# Mutating a minibinder against a cyanobacterial DUF5615 protein

The target is a DUF5615 domain-containing protein from Cyanophyceae: MTDEISVRLRDARPDDKIHLLLWDLPDETEILRIVHYNNAHHVNYRKNLLQRIHPGKSFLTLHHNLDTELNAIKSMCCGVDKQIILLEGFDCLITYLQVTPGSRITLFWKQLEETRKLEKLLWILLPQQLEPKNWPAERIKRIPSG

The starting binder has 83 residues: MLTNEEIADEIFELLIDVYPSNKTMSKEARKIIHENLVKAVEDYKKGKGISSMSREELYEELKENAEGNKYVIDVLKKRFGVN

The two are predicted to dock like this:
């Protein structure tokens, strides 16, 4: 059993805005226990992104198509029968934007923070090192390293 | 002066160093990401009106793009040999 088992995601408010779960280096088993404990719908952002950008064609220019990624996140909340979504693998997009010259990562974080009217309670799993600067504290939950 | 490929290679290695889960990328995912980086470098140079970028210029741009994230900056300094 991991220490994260006591983490309740269901009671987060407002429930139509994006929440961050800051958790360093969980393994798959640890993530699945939180998913099960909270009866959440588990989404792997990295897999979703790769399915969308590998149609047998050349490049997807992620830093120029942030609106597409925003819409993809919103779409992940649609058609789901569970009330909570836990989205993992988002670090792949954030780290890419952090290292890519000319990316608009600050604008992207602002657009995510301002996203509202989501159909489900969305939690984005993120390592603490990647925490954005101005995210409202009431929409952050932290799992201690251990 | 660095080529676009050399810059993309350096950024890709930074991506791997920044977060351990990036080390487990499939070969296919690595190819896609690398191709996106080459395009990003081309677009960045075009937007700035420059034809070349030194290693020192790359460091400063990557540091600015990290926006004060201490961990990312520490990794960047180690890769570029900066104190």
């Amino acid at each position: 059993m991991t220490d994260e088992i006591s983490v309740r995601l269901r009671d987060a408010r407002p429930d139509d805005k994006i929440h961050l779960l800051l958790w360093d280096l969980p393994d798959e088993t640890e993530i699945l226990r939180i998913v099960h404990y909270n009866n959440a719908h588990h989404v792997n952002y990295r897999k979703n992104l790769l399915q969308r950008i590998h149609p047998g064609k050349s490049f997807l220019t992620l830093h120029h198509n942030l609106d597409t990624e925003l819409n993809a996140i919103k779409s992940m909340c649609c058609g789901v029968d569970k009330q909570i979504i836990l989205l993992e693998g988002f670090d792949c997009l954030i780290t890419y934007l952090q290292v890519t010259p000319g990316s608009r990562i600050t604008l992207f974080w602002k657009q995510l923070e301002e996203t509202r009217k989501l159909e489900k309670l969305l939690w984005i799993l993120l390592p603490q090192q990647l925490e954005p600067k101005n995210w409202p504290a009431e929409r952050i939950k932290r799992i201690p390293s251990g | 002066m660095l080529t676009n490929e050399e810059i993309a290679d350096e950024i890709f290695e930074l991506l791997i160093d920044v977060y351990p889960s990036n080390k487990t990328m499939s070969k296919e995912a690595r190819k896609i990401i690398h191709e996106n980086l080459v395009k990003a470098v081309e677009d960045y140079k075009k937007g700035k009106g420059i034809s070349s970028m030194s290693r020192e210029e790359l460091y400063e741009e990557l540091k600015e793009n990290a926006e004060g994230n201490k961990y990312v900056i520490d990794v960047l300094k180690k890769r570029f040999g900066v104190n």

The site centres on a target helix bearing T95, Y96 and V99, and the following loop, T100 to S103. Binder I11, L14, L15 and V18 cover the patch around target T95 and V99, while the binder's third helix reaches target L50, I53 and Y96. All structures and binding outcomes here are computed predictions, not measurements. Each design is made from and compared with the template, the best design so far.

## N to Q at position 65

With Q65, predicted binding is far stronger. Binder N65 hydrogen bonds to the backbone of target L97, Q98 and T100. Glutamine trades the Q98 bond for bonds to G102 and S103, and rests against V99, T100 and P101. Its extra methylene probably lets the amide reach further into this loop. The design becomes the template.

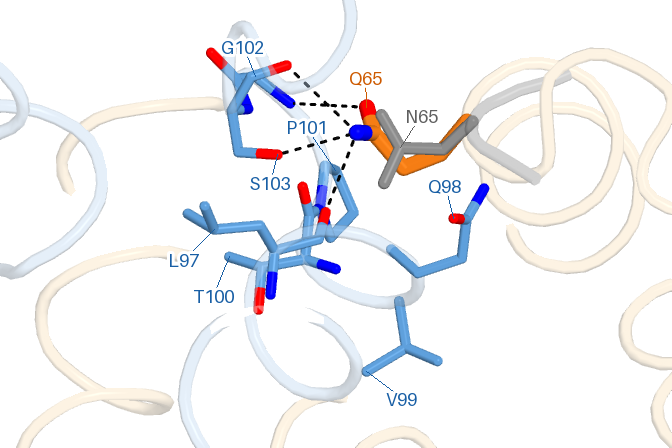
N to Q at position 65 beside target L97 to S103, with the old side chain gray, the new one orange and target residues blue. Each close-up shows one of several predicted models, with close polar atoms joined by dashes; the discussion ignores those that don't recur across predictions.

## I to V at position 33, A to S at 40, A to Y at 66

The design with V33, S40 and Y66 ranks far worse. The binder sits differently: position 33 moves from target Y96 to T95 and V99, position 40 leaves target H63, and position 66 loses its backbone hydrogen bond to target Q98. No single mutation can be blamed for the shift.

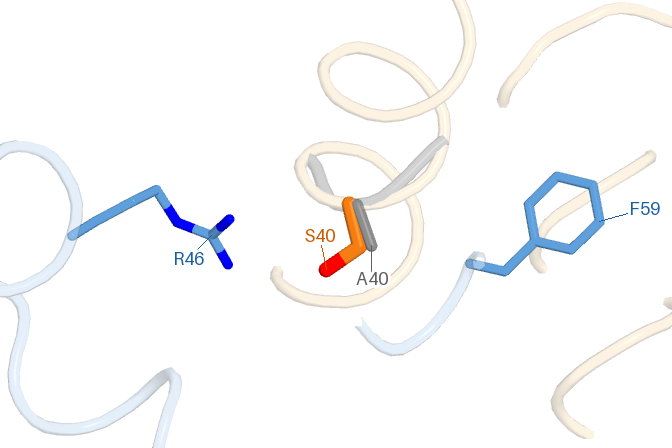
A to S at position 40 near target R46 and F59, with the old binder overlaid on the new pose.

## N to H at position 36, Q to N at 65, E to G at 67

Together, H36, N65 and G67 are predicted to be very damaging, and no reliable bound structure emerges. Shortening binder Q65 undoes the earlier gain, a likely contributor. Binder N36 and E67 only graze the target in the template.

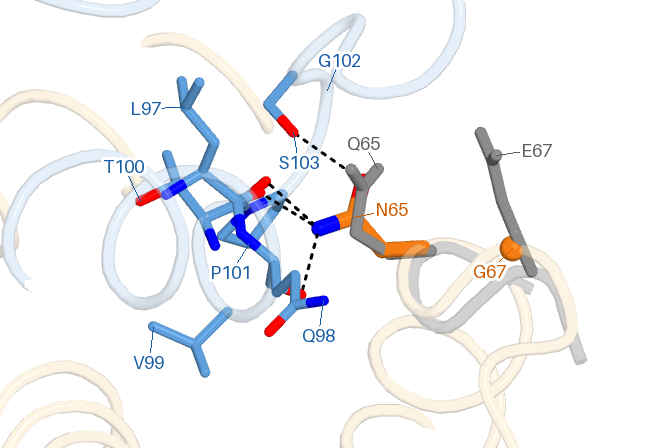
Q to N at position 65 and E to G at 67, beside target L97 to S103.

## Y to G at position 19

G19 alone is expected to reduce affinity sharply. The binder's tyrosine lies against target L25 and P127, whereas glycine hardly reaches target T95. Losing the ring's packing probably explains the cost in this template, and glycine may also loosen the binder loop.

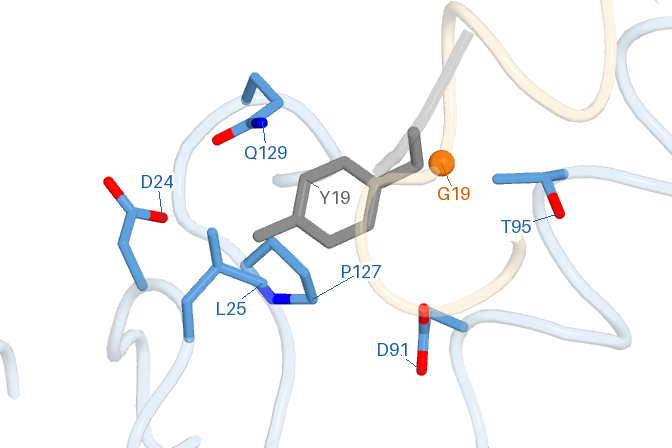
Y to G at position 19, with target L25, T95 and P127.

## Y to G at position 19, Y to N at 44, Q to L at 65

Predicted binding is much weaker with G19, N44 and L65, and the binder's placement is uncertain. The mutations remove the ring against target L25 and P127, the ring against target P101 and G102, and the amide that bonds to the target loop.

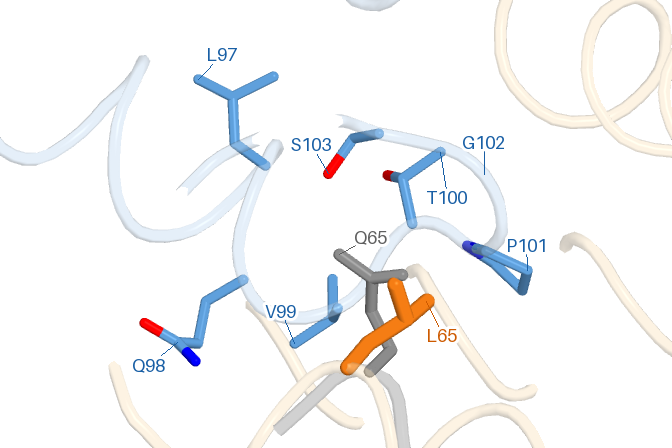
Q to L at position 65, overlaid on the template's pose beside target L97 to S103.

## L to D at position 15, D to S at 43, E to H at 67

The combination of D15, S43 and H67 ranks far worse and yields no dependable pose. Binder L15 covers target T95 and V99, where burying a carboxylate would probably be costly. Changing binder D43, which meets target H64, may also matter.

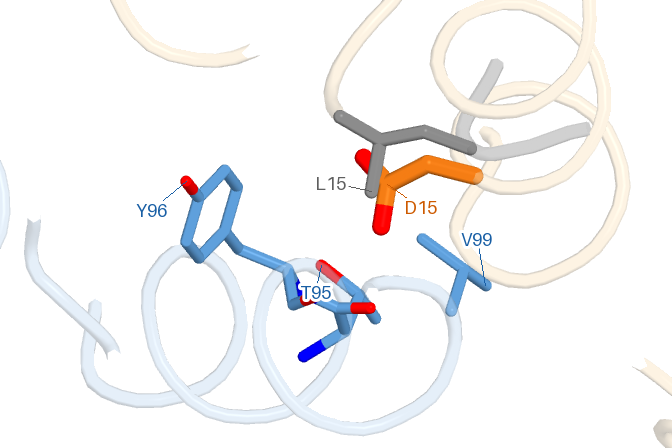
L to D at position 15, overlaid on the template's pose near target T95, Y96 and V99.

## Y to E at position 19, P to W at 20, I to M at 32

With E19, W20 and M32, the design is predicted to bind far more weakly. In the template, binder Y19 and P20 both touch target L25, and binder I32 meets target I53. Added charge and bulk may disturb these nonpolar contacts, though the new arrangement is unresolved.

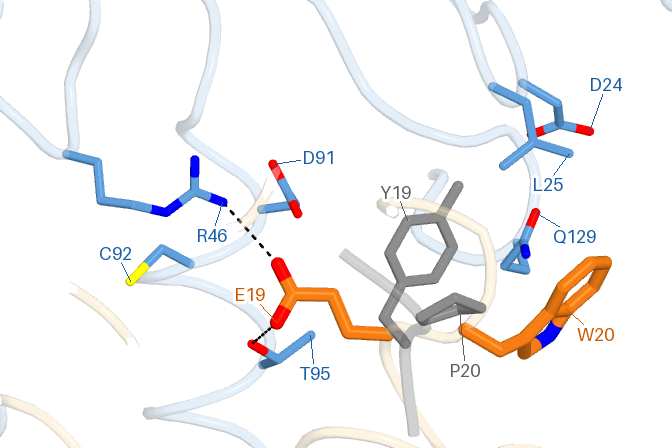
Y to E at position 19 and P to W at 20, with target D24, L25 and D91.

## I to Y at position 33, L to K at 37, Y to W at 44

Introducing Y33, K37 and W44 is predicted to be highly damaging, leaving no trustworthy model of the complex. Binder I33 and L37 both lean on target Y96, where a large ring or a charge may fit poorly. Tryptophan might also crowd target P101 and G102.

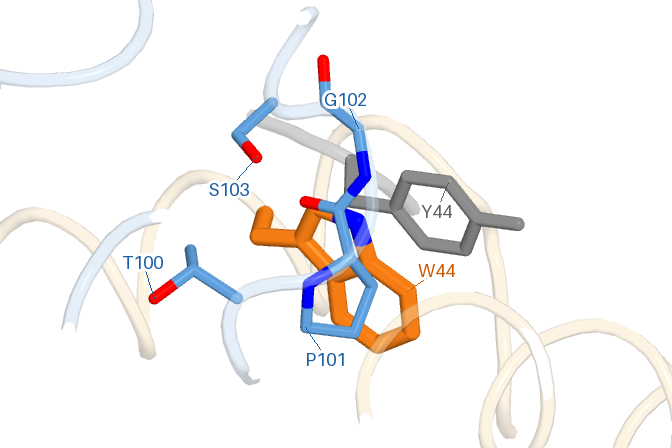
Y to W at position 44, overlaid on the template's pose beside target T100 to S103.

## A to E at position 29, E to D at 35, Q to L at 65

E29, D35 and L65 together are expected to enhance affinity. Binder E29 keeps alanine's contact with target L50 and adds a salt bridge to target R46. Binder D35 meets target S58 and F59, where glutamate has no steady partner. Binder L65 gives up glutamine's hydrogen bonds but lies against target Q98, V99 and T100.

Elsewhere, binder T24 bonds to target R46, and binder Y19 moves from target L25 and P127 to C92. The new contacts may outweigh the lost bonds, but no mutation is isolated. All three enter the template.

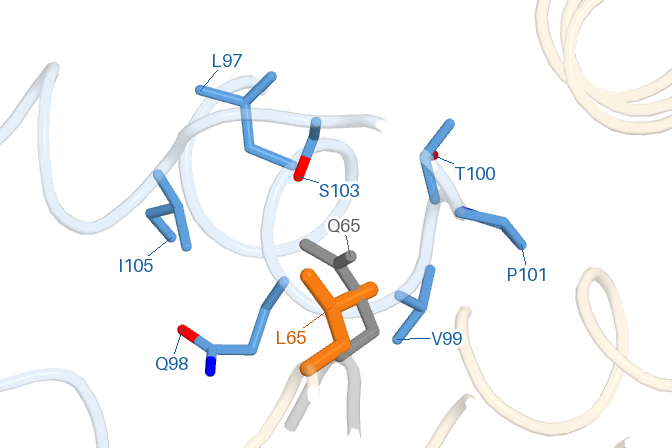
Q to L at position 65, with target Q98, V99 and T100.

## L to I at position 15, D to N at 35, N to M at 36

This set, I15, N35 and M36, ranks far worse. Binder M36 reaches target I53 and L62 but loses asparagine's hydrogen bonds to the backbone of target L60 and T61. Binder N35 lets go of target S58 and F59, while I15 adds target T95. The new packing apparently cannot replace the hold on that loop.

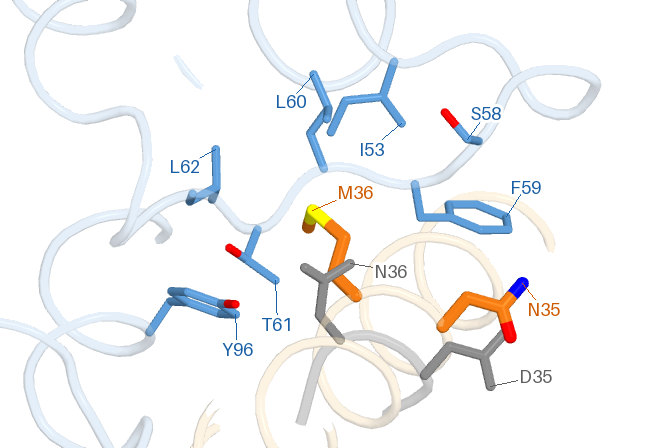
N to M at position 36 and D to N at 35, with target I53 and S58 to L62.

## L to I at position 15

With I15 alone, predicted binding is weaker. Isoleucine keeps leucine's contacts with target Y96 and V99 and adds T95, while binder Y19 shifts back toward target L25 and P127. These contacts do not readily explain the loss, though branching near the backbone may suit the binder helix less well.

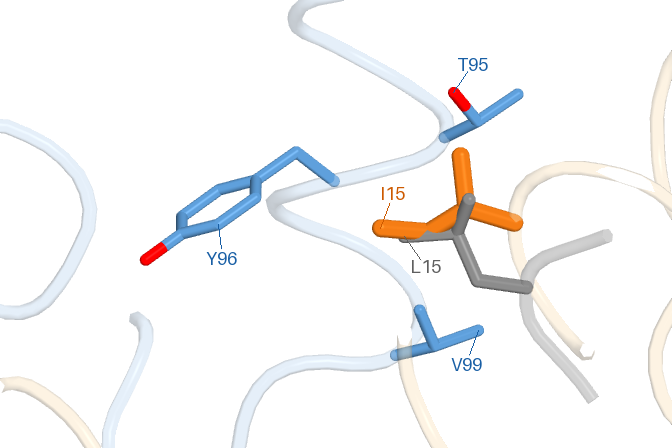
L to I at position 15, with target T95, Y96 and V99.

## L to Y at position 14, Y to G at 19, L to Q at 65

Combining Y14, G19 and Q65 is predicted to be advantageous. Binder Q65 regains hydrogen bonds to target L97, T100, G102 and S103. Binder Y14 rests on target V99, as leucine does. G19 gives up tyrosine's bond to target R46 and its packing around D91, C92 and T95, but binder S21 and N22 gain bonds to target R46 and T95, respectively.

G19 ranks far worse on its own in an earlier template, so here its cost may be smaller or offset by the other mutations. All three are carried forward.

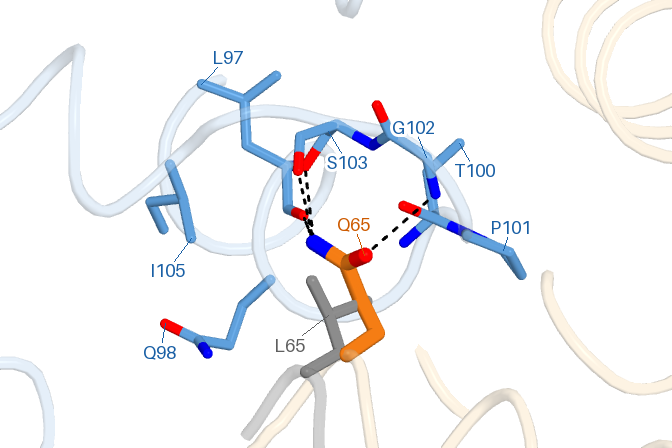
L to Q at position 65, with target L97, T100, G102 and S103.

## L to V at position 15

V15 is expected to reduce affinity greatly. Binder L15 spans target T95, Y96 and V99, while valine touches only T95. Binder I11 also loses target P101, and binder L37 and Q65 stop packing against target T100. Despite new contacts elsewhere, valine seems too short to seat this central patch.

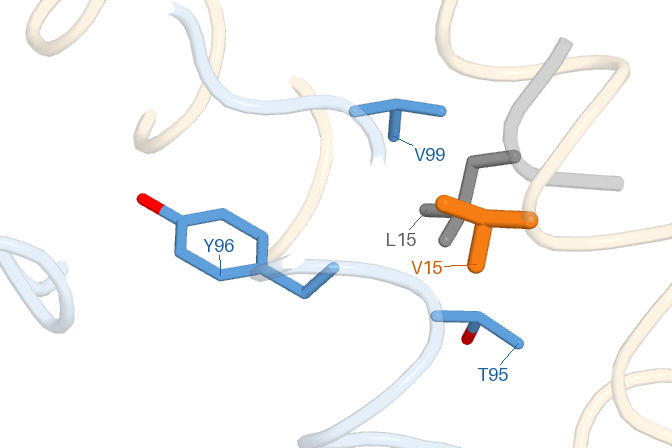
L to V at position 15, with target T95, Y96 and V99.

## N to R at position 36

The R36 design ranks far worse and cannot be placed reliably on the target. Binder N36 bonds to the backbone of target L60 and nestles against Y96. Arginine is probably too long for this space, and its charge would be hard to bury.

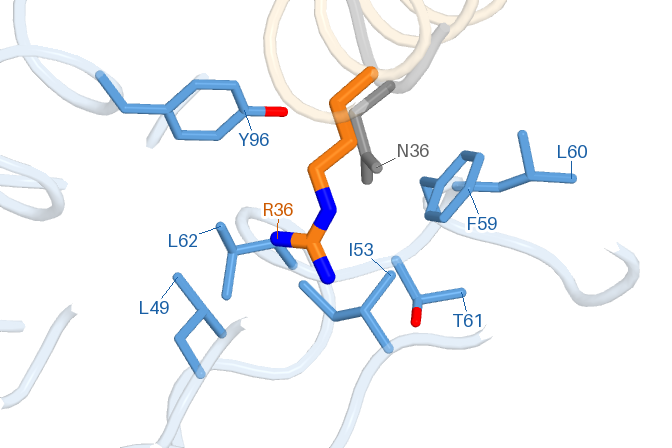
N to R at position 36, with target F59 to L62 and Y96.

## Y to I at position 44, Q to L at 65, A to Y at 66

Predicted binding is far weaker with I44, L65 and Y66, and the pose is uncertain. Binder Y44 and Q65 both grip the target loop around P101 and G102. Because L65 also appears in an improved design, the trouble may lie in losing both grips, or in added bulk near target Q98.

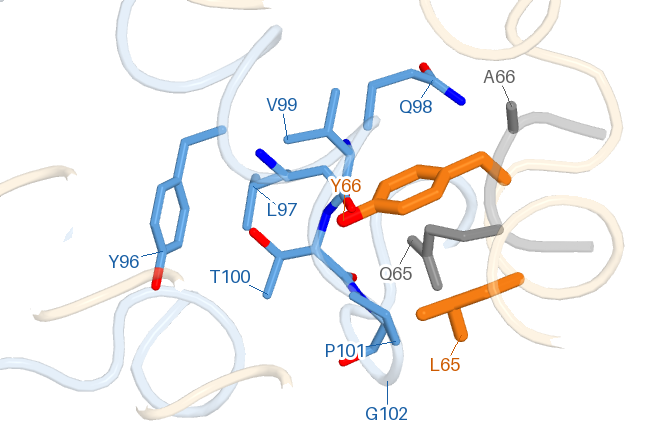
Q to L at position 65 and A to Y at 66, overlaid on the template's pose beside target Y96 to G102.

## E to K at position 29

K29 is predicted to be severely damaging, with no convincing bound arrangement. Binder E29 lies against target L50. Its salt bridge to target R46 is not seen in this template, but lysine could still be repelled by that nearby positive charge.

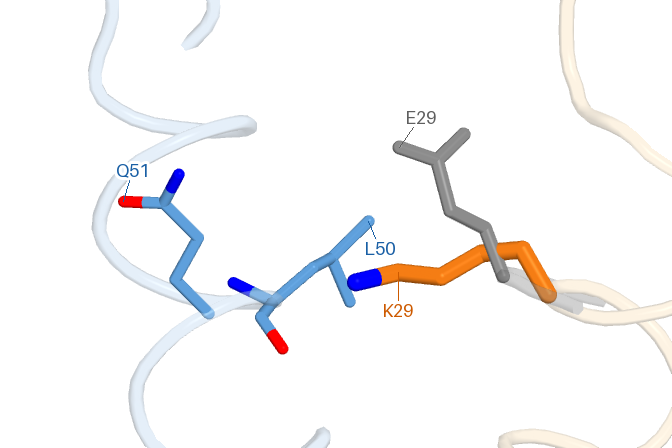
E to K at position 29, overlaid on the template's pose near target L50 and Q51.

## Q to E at position 65, A to G at 66, E to A at 67

With E65, G66 and A67, the design is predicted to bind much more weakly and has no clear pose. A charged glutamate cannot donate hydrogen bonds to the target backbone as glutamine does, which probably matters. Binder A66 and E67 only brush target Q98, although glycine could destabilize the binder helix.

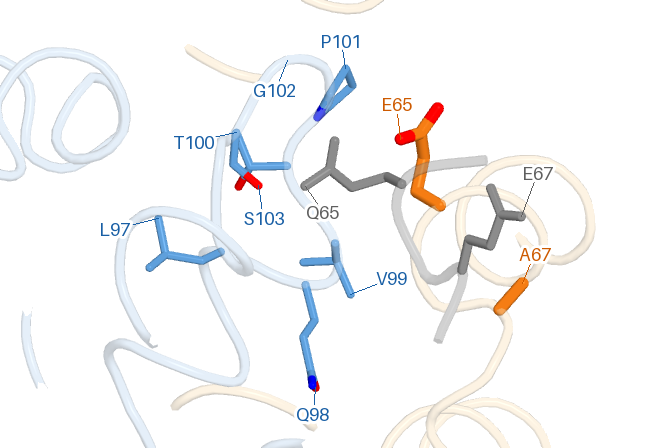
Q to E at position 65 and E to A at 67, beside target L97 to S103.

## The best design and what the target wants

The best design overall is: MLTNEEIADEIFEYLIDVGPSNKTMSKEERKIIHDNLVKAVEDYKKGKGISSMSREELYEELKEQAEGNKYVIDVLKKRFGVN

It differs from the start at Y14, G19, E29, D35 and Q65, ranks far better, and has a confidently predicted interface.

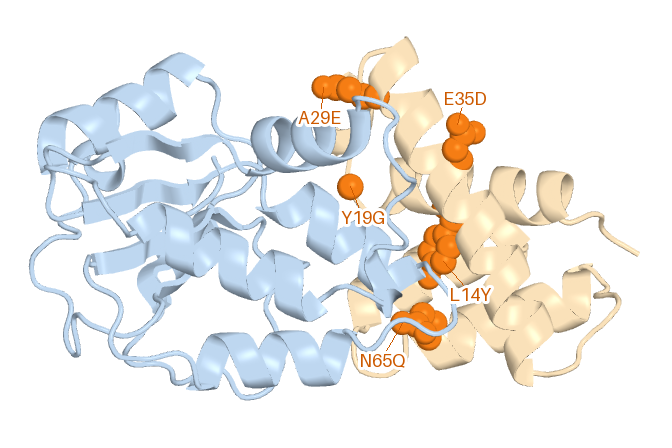
The final complex, with the target pale blue, the binder pale orange and the side chains that differ from the start as orange spheres.

The predictions favor glutamine at binder position 65, a neutral amide long enough to bond with the target backbone from L97 to S103. It is the only gain isolated by a single mutation, so Y14, G19, E29 and D35 are supported only in combination. Leucine is favored at binder position 15, flanked by I11, Y14 and V18 over target T95 and V99.

Along the binder's third helix, the favored pattern is aliphatic I32, I33 and L37 against target L50, I53 and Y96, a compact amide at 36 for the target L60 backbone, and tyrosine at 44 against target P101 and G102.

The predictions argue against isoleucine or valine at binder position 15, lysine at 29, arginine at 36 and asparagine at 65, and against removing Y19 without compensation. Charges at the nonpolar positions 15 and 37 also look unfavorable, though that evidence comes only from combined mutations.